# Fitting a helical minibinder to an ECF sigma factor

This site poses a mixed chemical problem: its helices expose leucines, valines and alanines among arginines and acidic side chains, so a binder has to cover greasy surface while accommodating the charges around it. The target is an ECF-subfamily RNA polymerase sigma-70 factor from Micrococcales, and the binder is an 80-residue helical miniprotein. Every structure and reported effect here rests on computational prediction, not measurement.

Target sequence: MGGPLPDTLSRKHVSSPPESALTTNTESHRLVPGPLTPEHTEELFAAHAHGVYRYARARLPAAEAEDVVAEVFAIAWRKGELPDTPRAWLLGVARRVMANQLRAQHRRTALVERVRTHPASAGQDDVRLVGELDELRRALDLLRPADREVIALLAAAELSTAEVAQVLGCTTAVAATRVHRARRRLRAAYQQLTEEGA

Starting binder: MSEEEREERREREEDVAVELVRLAMALFLARGGEGGEEFIERLEKFARRRNFSPSFAAELRRWLRRFLRRFRRERRRRRR

Folding the sequences together gives this model.
Amino acid sequence: MGGPLPDTLSRKHVSSPPESALTTNTESHRLVPGPLTPEHTEELFAAHAHGVYRYARARLPAAEAEDVVAEVFAIAWRKGELPDTPRAWLLGVARRVMANQLRAQHRRTALVERVRTHPASAGQDDVRLVGELDELRRALDLLRPADREVIALLAAAELSTAEVAQVLGCTTAVAATRVHRARRRLRAAYQQLTEEGA
Amino acid sequence: MSEEEREERREREEDVAVELVRLAMALFLARGGEGGEEFIERLEKFARRRNFSPSFAAELRRWLRRFLRRFRRERRRRRR
């Protein structure tokens, strides 16, 4: 059920829940509101750790993103109660945990450099793709911080507008406006960059 | 290859995967989903040509297709 990320790395660096998770649990993907059991904590981690990692990793180096994941799930375990919207709640916790780390370590991934520096067997299709990826990266960099945060959140998980509102701490109407605005501004920035490169 | 070297390679692939997913999602949002399936195929082929593991390339494709399908469903609902 994971994304493109290996599960082993996430488990290695995340605080473990207690080992008493041998009880039979339900087969449902839907988490039930109520007190967290070891079973629920494991289900929560399996379902959501990759999304939390992706969200954190958009702004932080790997080691710090892993620390965010560990802290988020430690907070969930200490809370001892599962909210109705666990995905949005966990990402909201991640957002708050990251606020301190973002101020301390503002960095970007050097993907384009890694992709560009592997020149053997590069075809015209590869060159075009790398250029498109670079234009997208630059378009994201042109966004205001608030818009860039919205895009990072949408890329991390499949969220309803209500879930986005919960993560951002705003009304659903405001979240819808922010999502629309961020998408529009991203489109405009991307179109401008591709037209200038033409 | 030592276990530390395998772990470092795996970490590098994870970093690349996160970035590729983020950029692909940005493309879908910027272009309204047009050409999304073609772009995913190009990313998968690119990963295979650059010697990322086959599991990495397959997982990247699966993840991005799930997102693209959901993105298209949400757009249809809003247009109605």
């Amino acid at each position: 059920m994971g994304g493109p990320l290996p599960d082993t790395l996430s488990r290695k660096h995340v605080s473990s829940p207690p080992e008493s998770a041998l009880t039979t649990n339900t087969e449902s993907h839907r988490l039930v509101p109520g007190p967290l059991t070891p079973e629920h904590t494991e289900e929560l981690f399996a379902a959501h750790a990759h999304g939390v990692y992706r969200y954190a990793r958009a702004r932080l180096p790997a080691a710090e993103a892993e620390d965010v994941v560990a802290e988020v799930f430690a907070i969930a375990w200490r809370k001892g109660e599962l909210p109705d919207t666990p995905r949005a709640w966990l990402l909201g916790v991640a957002r708050r945990v990251m606020a301190n780390q973002l101020r301390a370590q503002h960095r970007r991934t050097a993907l384009v450099e890694r992709v560009r520096t592997h020149p053997a067997s590069a075809g015209q299709d590869d060159v075009r793709l790398v250029g498109e990826l670079d234009e997208l990266r630059r378009a994201l960099d042109l966004l205001r911080p608030a818009d860039r945060e919205v895009i990072a959140l949408l890329a991390a998980a499949e969220l309803s507008t209500a879930e986005v509102a919960q993560v951002l701490g705003c009304t659903t109407a405001v979240a819808a406006t922010r999502v629309h605005r961020a998408r529009r501004r991203l489109r405009a920035a991307y179109q401008q960059l591709t037209e200038e490169g033409a | 290859m030592s276990e530390e070297e395998r772990e470092e390679r795996r970490e590098r692939e994870e970093d690349v995967a996160v970035e590729l997913v983020r950029l692909a999602m940005a493309l879908f949002l910027a272009r309204g989903g047009e050409g999304g399936e073609e772009f995913i195929e190009r990313l998968e082929k690119f990963a295979r040509r650059r010697n990322f593991s086959p599991s990495f390339a397959a997982e990247l494709r699966r993840w991005l297709r799930r997102f693209l399908r959901r993105f298209r469903r949400e757009r249809r609902r809003r247009r109605r």

Residues belong to the binder unless marked as the target's. Each variant is built on the incumbent, the best design so far, beginning with the starting binder.

## M25L + F71L

Against the target, M25L + F71L makes for a far worse predicted binder. In the incumbent, M25 on helix 1 rests against target A155, while F71 on helix 3 grazes target R183. The variant cannot be placed reliably on the target, so there are no new contacts to show which leucine is responsible. Both are dropped.

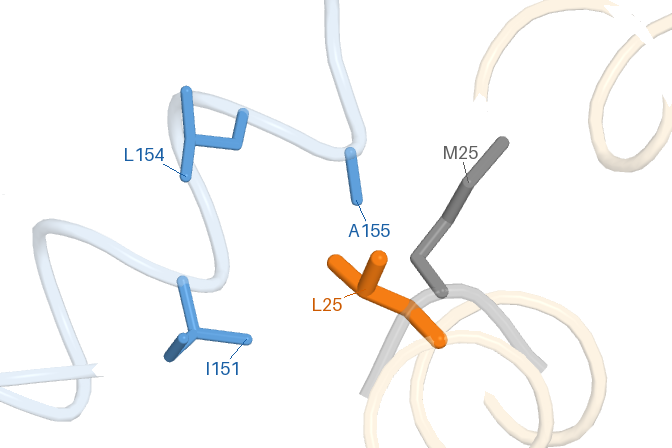
M25L near target I151, L154 and A155, with the old side chain gray, the new one orange and target residues blue. Dashes in these pictures mark polar contacts in a single prediction; the text goes by what most predictions agree on, which may be fewer bonds.

## D15V + A17D

For D15V + A17D, the affinity prediction is a steep decline from the incumbent. On helix 1, D15 forms a salt bridge with target R57, and A17 has no consistent partner. Valine cannot keep that bridge, and aspartate is a poorer helix former than alanine. Either could matter, but no dependable binding geometry emerges to settle it.

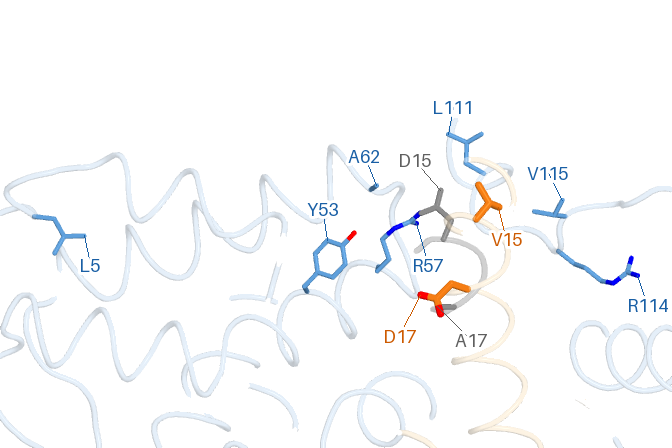
D15V + A17D, with target residues including Y53, R57 and R114.

## R42M + F67I

With R42M + F67I, modelled affinity falls sharply. R42 on helix 2 pairs with target E132, while F67 on helix 3 only brushes target L154 and E158. Losing the charge pair is a plausible cause, though the variant's placement is too uncertain to confirm it. The starting binder remains the incumbent.

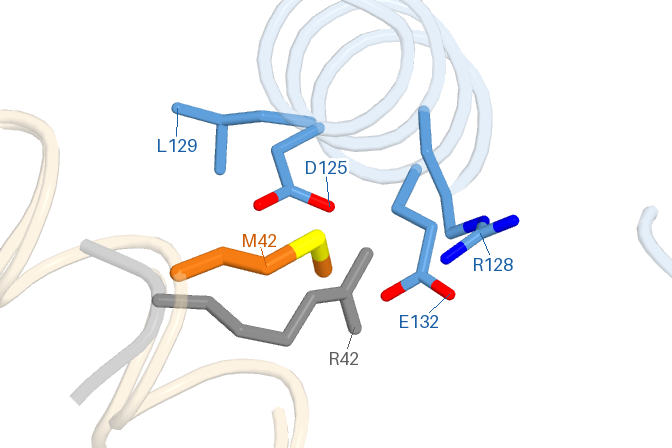
R42M beside target D125, R128, L129 and E132.

## E14Y + A17L

The E14Y + A17L variant's predicted affinity appears far higher than the incumbent's. E14 on helix 1 lies against target P6, whereas Y14 packs against target H50 and Y53 and hydrogen bonds to that histidine. An aromatic ring with a polar tip plausibly suits these neighbours. L17 makes no lasting target contact, so any contribution is probably indirect.

The binder also shifts, bringing D15 into a salt bridge with target R114 and taking V16 off target L111. The credit cannot be divided, and both replacements are carried forward.

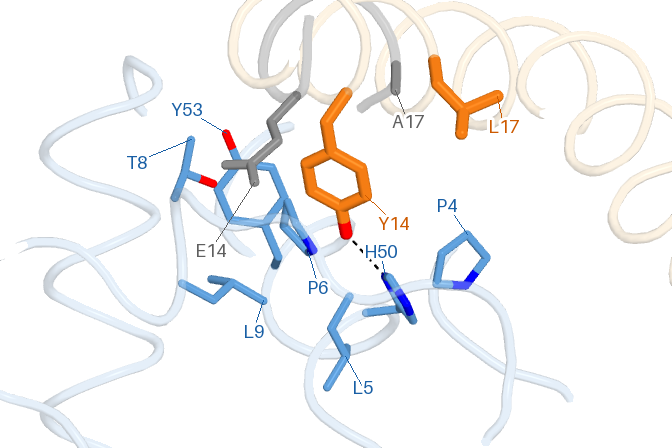
E14Y + A17L, with target residues including P6, H50 and Y53.

## L20Y + F67I

Set against the new incumbent, L20Y + F67I is predicted to be a roughly equivalent binder. Position 20 on helix 1 skims target L133 as either leucine or tyrosine, and position 67 trades a faint touch on target L154 for one on target E158. Both positions look peripheral in this design, and neither replacement is kept.

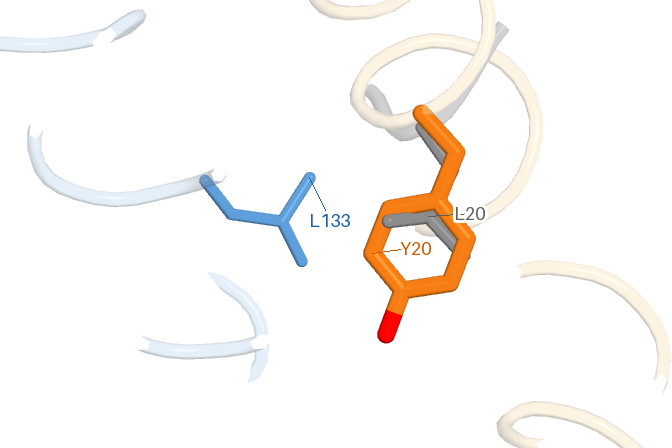
L20Y next to target L133.

## F46N + F67I

Given F46N + F67I, the binder is expected to bind far worse. F46 on helix 2 covers target V115, D126 and L129. The smaller, polar N46 reaches only target L129, hydrogen bonding to its backbone. I67 has no steady partner, and the binder shifts, pulling L23 off target L133. Since F67I is tolerated alongside L20Y, losing the ring at 46 is the likelier cause.

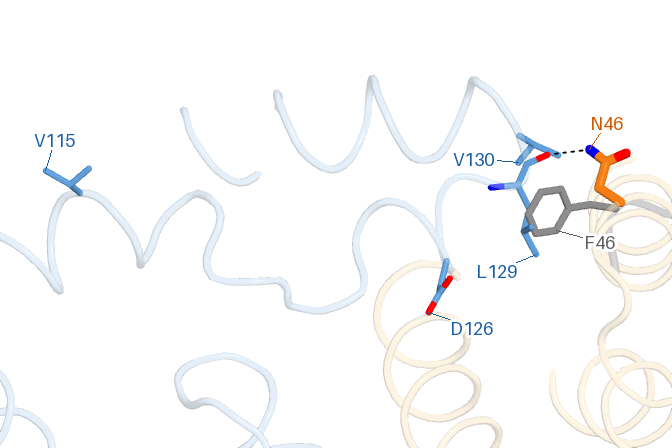
F46N among target V115, D126, L129 and V130.

## E59K + E74K

E59K + E74K makes for an essentially unchanged binder in the prediction. Both charge reversals sit on helix 3. K59 reaches target L22, where E59 has no regular contact, and K74 gives up the salt bridge from E74 to target R183. That bridge seems dispensable, unless the new packing offsets its loss. The incumbent stays.

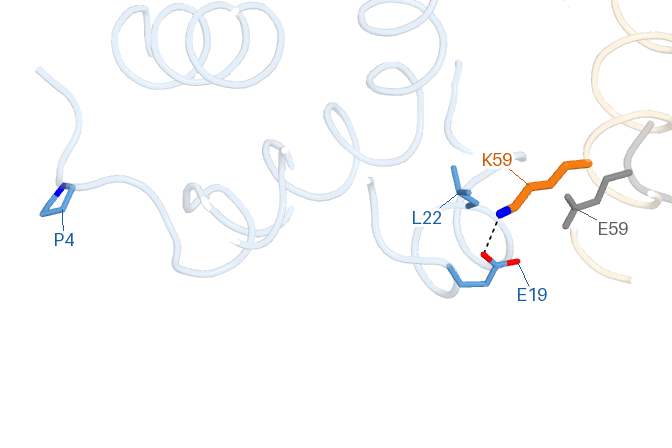
E59K with the target's P4, E19 and L22.

## L23Y + E74Q

The computed result for L23Y + E74Q is a large decline in affinity. L23 on helix 1 nestles against target L133, L136 and R137, and tyrosine extends that reach to target L111 and L140. Further along, however, L29 loses its backbone hydrogen bond to target R183, and A30 its packing against target R187.

Q74 drops the bridge to target R183, but the preceding variant tolerates that. The likelier explanation is that tyrosine is too bulky or polar at 23 and disturbs the seating of the helix.

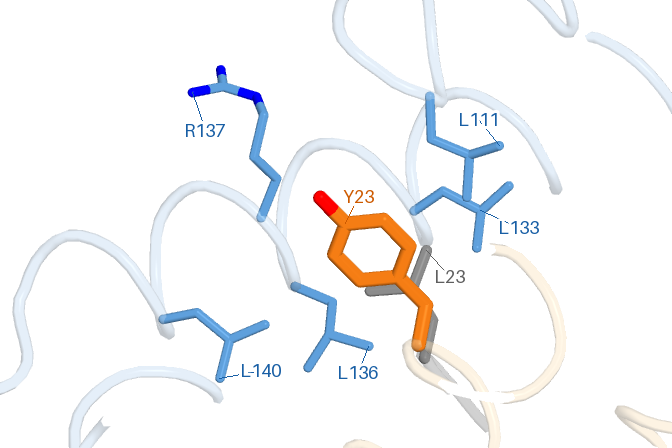
L23Y among target L111, L133, L136, R137 and L140.

## D15E + R22Y

With D15E + R22Y, predicted affinity rises. R22 on helix 1 contacts target A58, while Y22 also covers target L140, A155 and A156. This nonpolar patch plausibly suits a ring better than a charged group. The longer E15 keeps the bridge to target R114, loses the one to target R57 and meets target A62. Neither replacement is tested alone, and both join the incumbent.

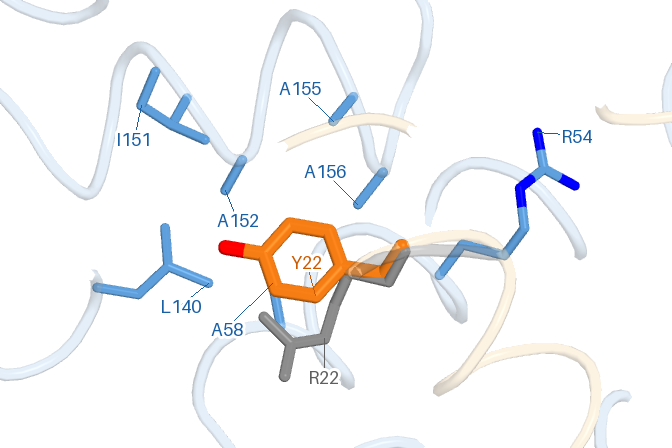
R22Y, with target residues including A58, L140, A155 and A156.

## E11R + R70E

The modelled affinity of E11R + R70E seems about the same as the incumbent's. Position 11 on helix 1 stays at the fringe of the target's S15 and S16 with either charge. On helix 3, E70 loses the hydrogen bond from R70 to the backbone of target E158, while elsewhere E15 picks up target Y53 and R57. These changes may be minor or may cancel. Neither replacement is retained.

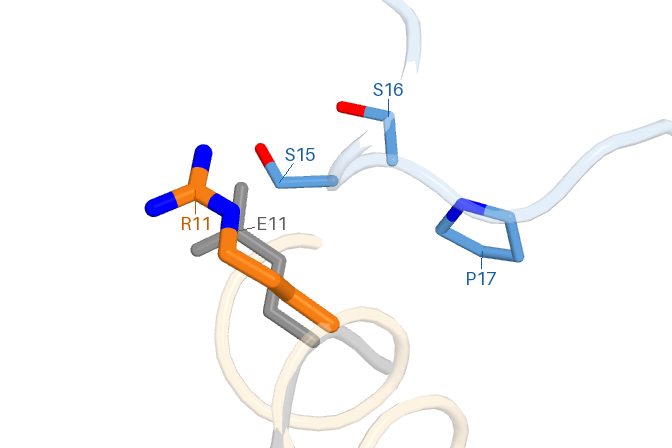
E11R near target S15, S16 and P17.

## M25K + R66M

M25K + R66M, set against the incumbent, is computed to bind about equally well. M25 lies against target A155 and E158. K25 still packs against the alanine, hydrogen bonds to its backbone and forms a salt bridge with the glutamate. Meanwhile, M66 on helix 3 loses the arginine's bond to the backbone of target T23, and Y14 loses its bond to target H50. Position 25 apparently accepts a polar group, but the incumbent stands.

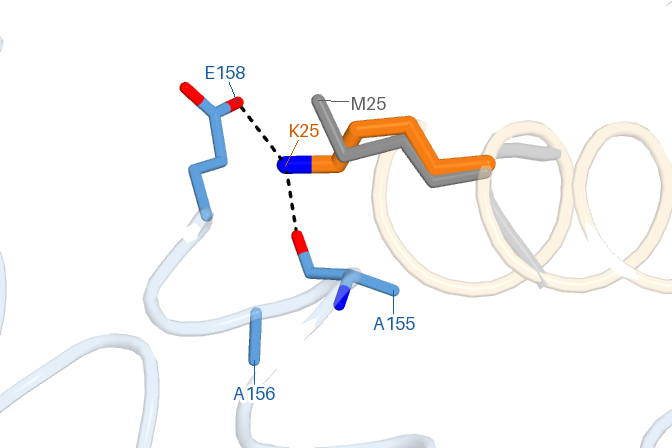
M25K beside target A155, A156 and E158.

## F52H + R78F

If the binder is given F52H + R78F, it is expected to bind much as before. Histidine at loop position 52 gives up the phenylalanine's contact with target H118. Near the end of helix 3, R78 hardly reaches target T161 and A176, and F78 only grazes the latter. Neither position seems to bear much load, and the pair is left behind.

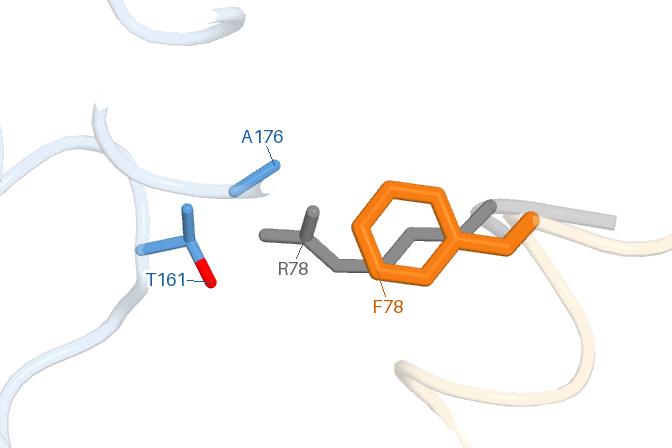
R78F near target T161 and A176.

## V18N + R78A

V18N + R78A makes for a binder of about the same predicted strength. V18 on helix 1 sits loosely by target Y53, R54 and R57, while N18 settles against target R54. A78 is out of contact. An amide is probably acceptable at 18 because the surroundings are fairly polar. The incumbent is unchanged.

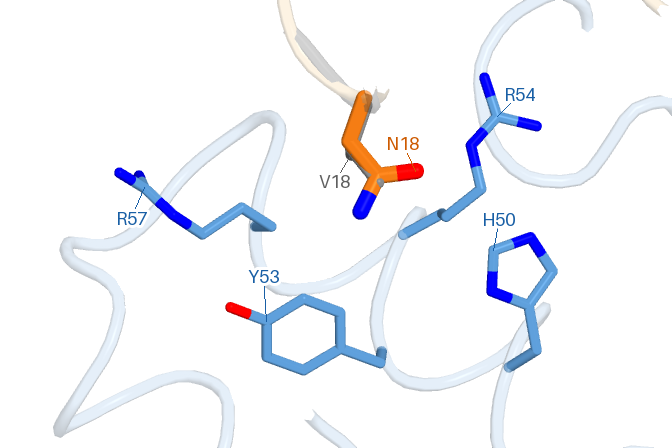
V18N with target H50, Y53, R54 and R57.

## L29N + R78E

For L29N + R78E, the prediction is a steep drop in affinity. L29 on helix 1 packs against target I151, L154, A155 and R183. N29 hydrogen bonds to that arginine but leaves target L154 and A155, and Y22 also comes off target A155 and A156. E78 gains a hydrogen bond to target T161 and a salt bridge to target R183. The new polar links apparently cannot repay the lost hydrophobic packing, although L29N is not tested alone.

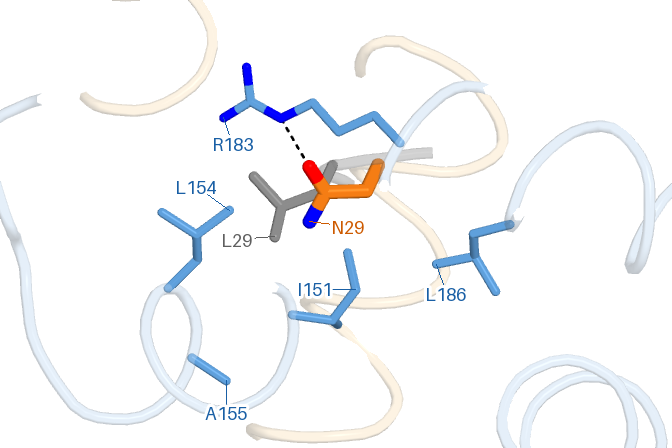
L29N among target I151, L154, A155, R183 and L186.

## M25N + W63R

With M25N + W63R, computed affinity rises. N25 stays against target A155 and adds a hydrogen bond to its backbone, while giving up methionine's contact with target E158. On helix 3, W63 touches target L22 and R54 and hydrogen bonds to target E158. R63 turns that bond into a salt bridge, though it lies close to the like-charged target R54.

The two may work together, with the shorter residue at 25 leaving the glutamate free for R63. E15 also gains target Y53 and R57, but it does so in unimproved variants too. Both replacements are carried forward.

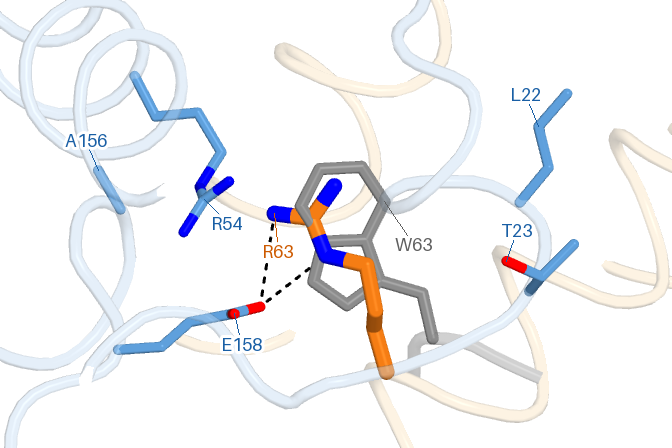
W63R with target L22, T23, R54, A156 and E158.

## E59I + E74L

The predicted affinity of E59I + E74L looks level with the incumbent's. Position 59 has no stable partner before or after. E74 now touches target S160 and hydrogen bonds to target T161, and leucine does neither. Those bonds may be worth little because water competes for them, or a new bond from N25 to target E158 may compensate. Neither replacement is adopted.

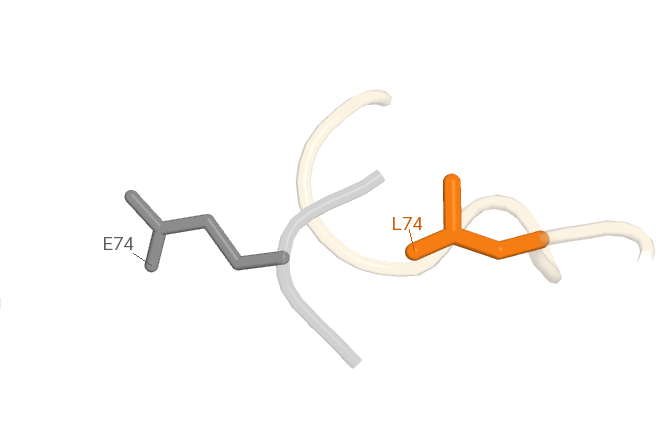
E74L, with the old binder laid onto the new pose and no target residue near enough to draw.

## E74H + R78A

Compared with the incumbent, E74H + R78A is modelled as a roughly equivalent binder. H74 lets go of target S160 and T161, and A78 loses a glancing contact with target A176. This again suggests that the end of helix 3 contributes little, and the incumbent stays.

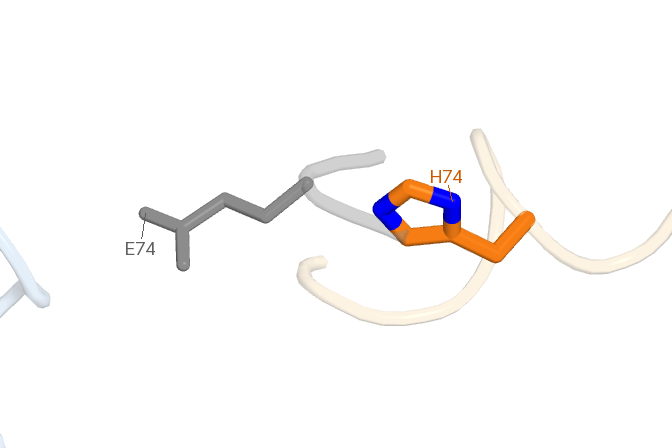
E74H, shown by overlaying the old binder on the new pose, with no target residue within drawing range.

## R75E + R78A

Given R75E + R78A, the binder is expected to bind about as well as before. R75 on helix 3 sits near the like-charged target R183, and E75 turns that repulsion into a salt bridge. A78 again leaves target A176. Elsewhere, R50 loses its bridge to target D126, which may offset the gain, but the contacts do not settle this. The pair is not kept.

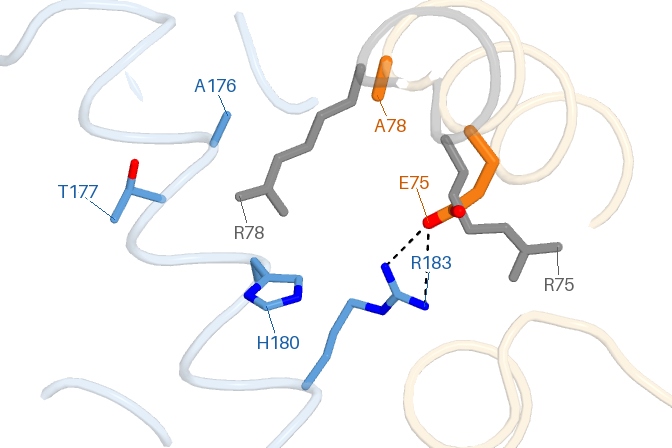
R75E + R78A near target A176, T177, H180 and R183.

## The resulting design

The best design overall carries E14Y + D15E + A17L + R22Y + M25N + W63R. It is predicted to bind far better than the starting binder, and its interface is modelled with confidence.

Final binder: MSEEEREERREREYEVLVELVYLANALFLARGGEGGEEFIERLEKFARRRNFSPSFAAELRRRLRRFLRRFRRERRRRRR

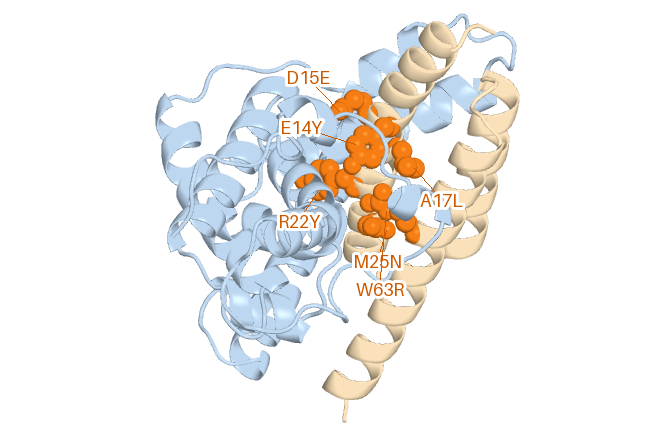
The whole final complex, with the target pale blue, the binder pale orange and side chains that differ from the start as orange spheres.

## What this target wants from a binder

The predictions favor an interface carried by helix 1 and supported by helix 2. Because the replacements come in pairs, preferences at single positions are inferences. Tyrosine suits position 14, against target H50 and Y53, and position 22, over target A58, L140, A155 and A156. Leucine suits the hydrophobic contacts at 23 and 29, and phenylalanine at 46 spans target V115 and L129.

Around that core, the predictions favor an acid at 15 near target R57 and R114, arginine at 42 opposite target E132, and asparagine at 25 together with arginine at 63 to engage the target's A155 backbone and E158. Positions 11, 18, 20, 52, 59, 66, 70, 74 and 75 accept at least some changes without a predicted gain, as does 78.

The changes to avoid are small polar residues at 29 or 46, a bulky tyrosine at 23, and the pairs M25L + F71L, D15V + A17D and R42M + F67I. Above all, the predictions favor keeping well-fitted nonpolar packing over trading it for extra hydrogen bonds or salt bridges at the edge.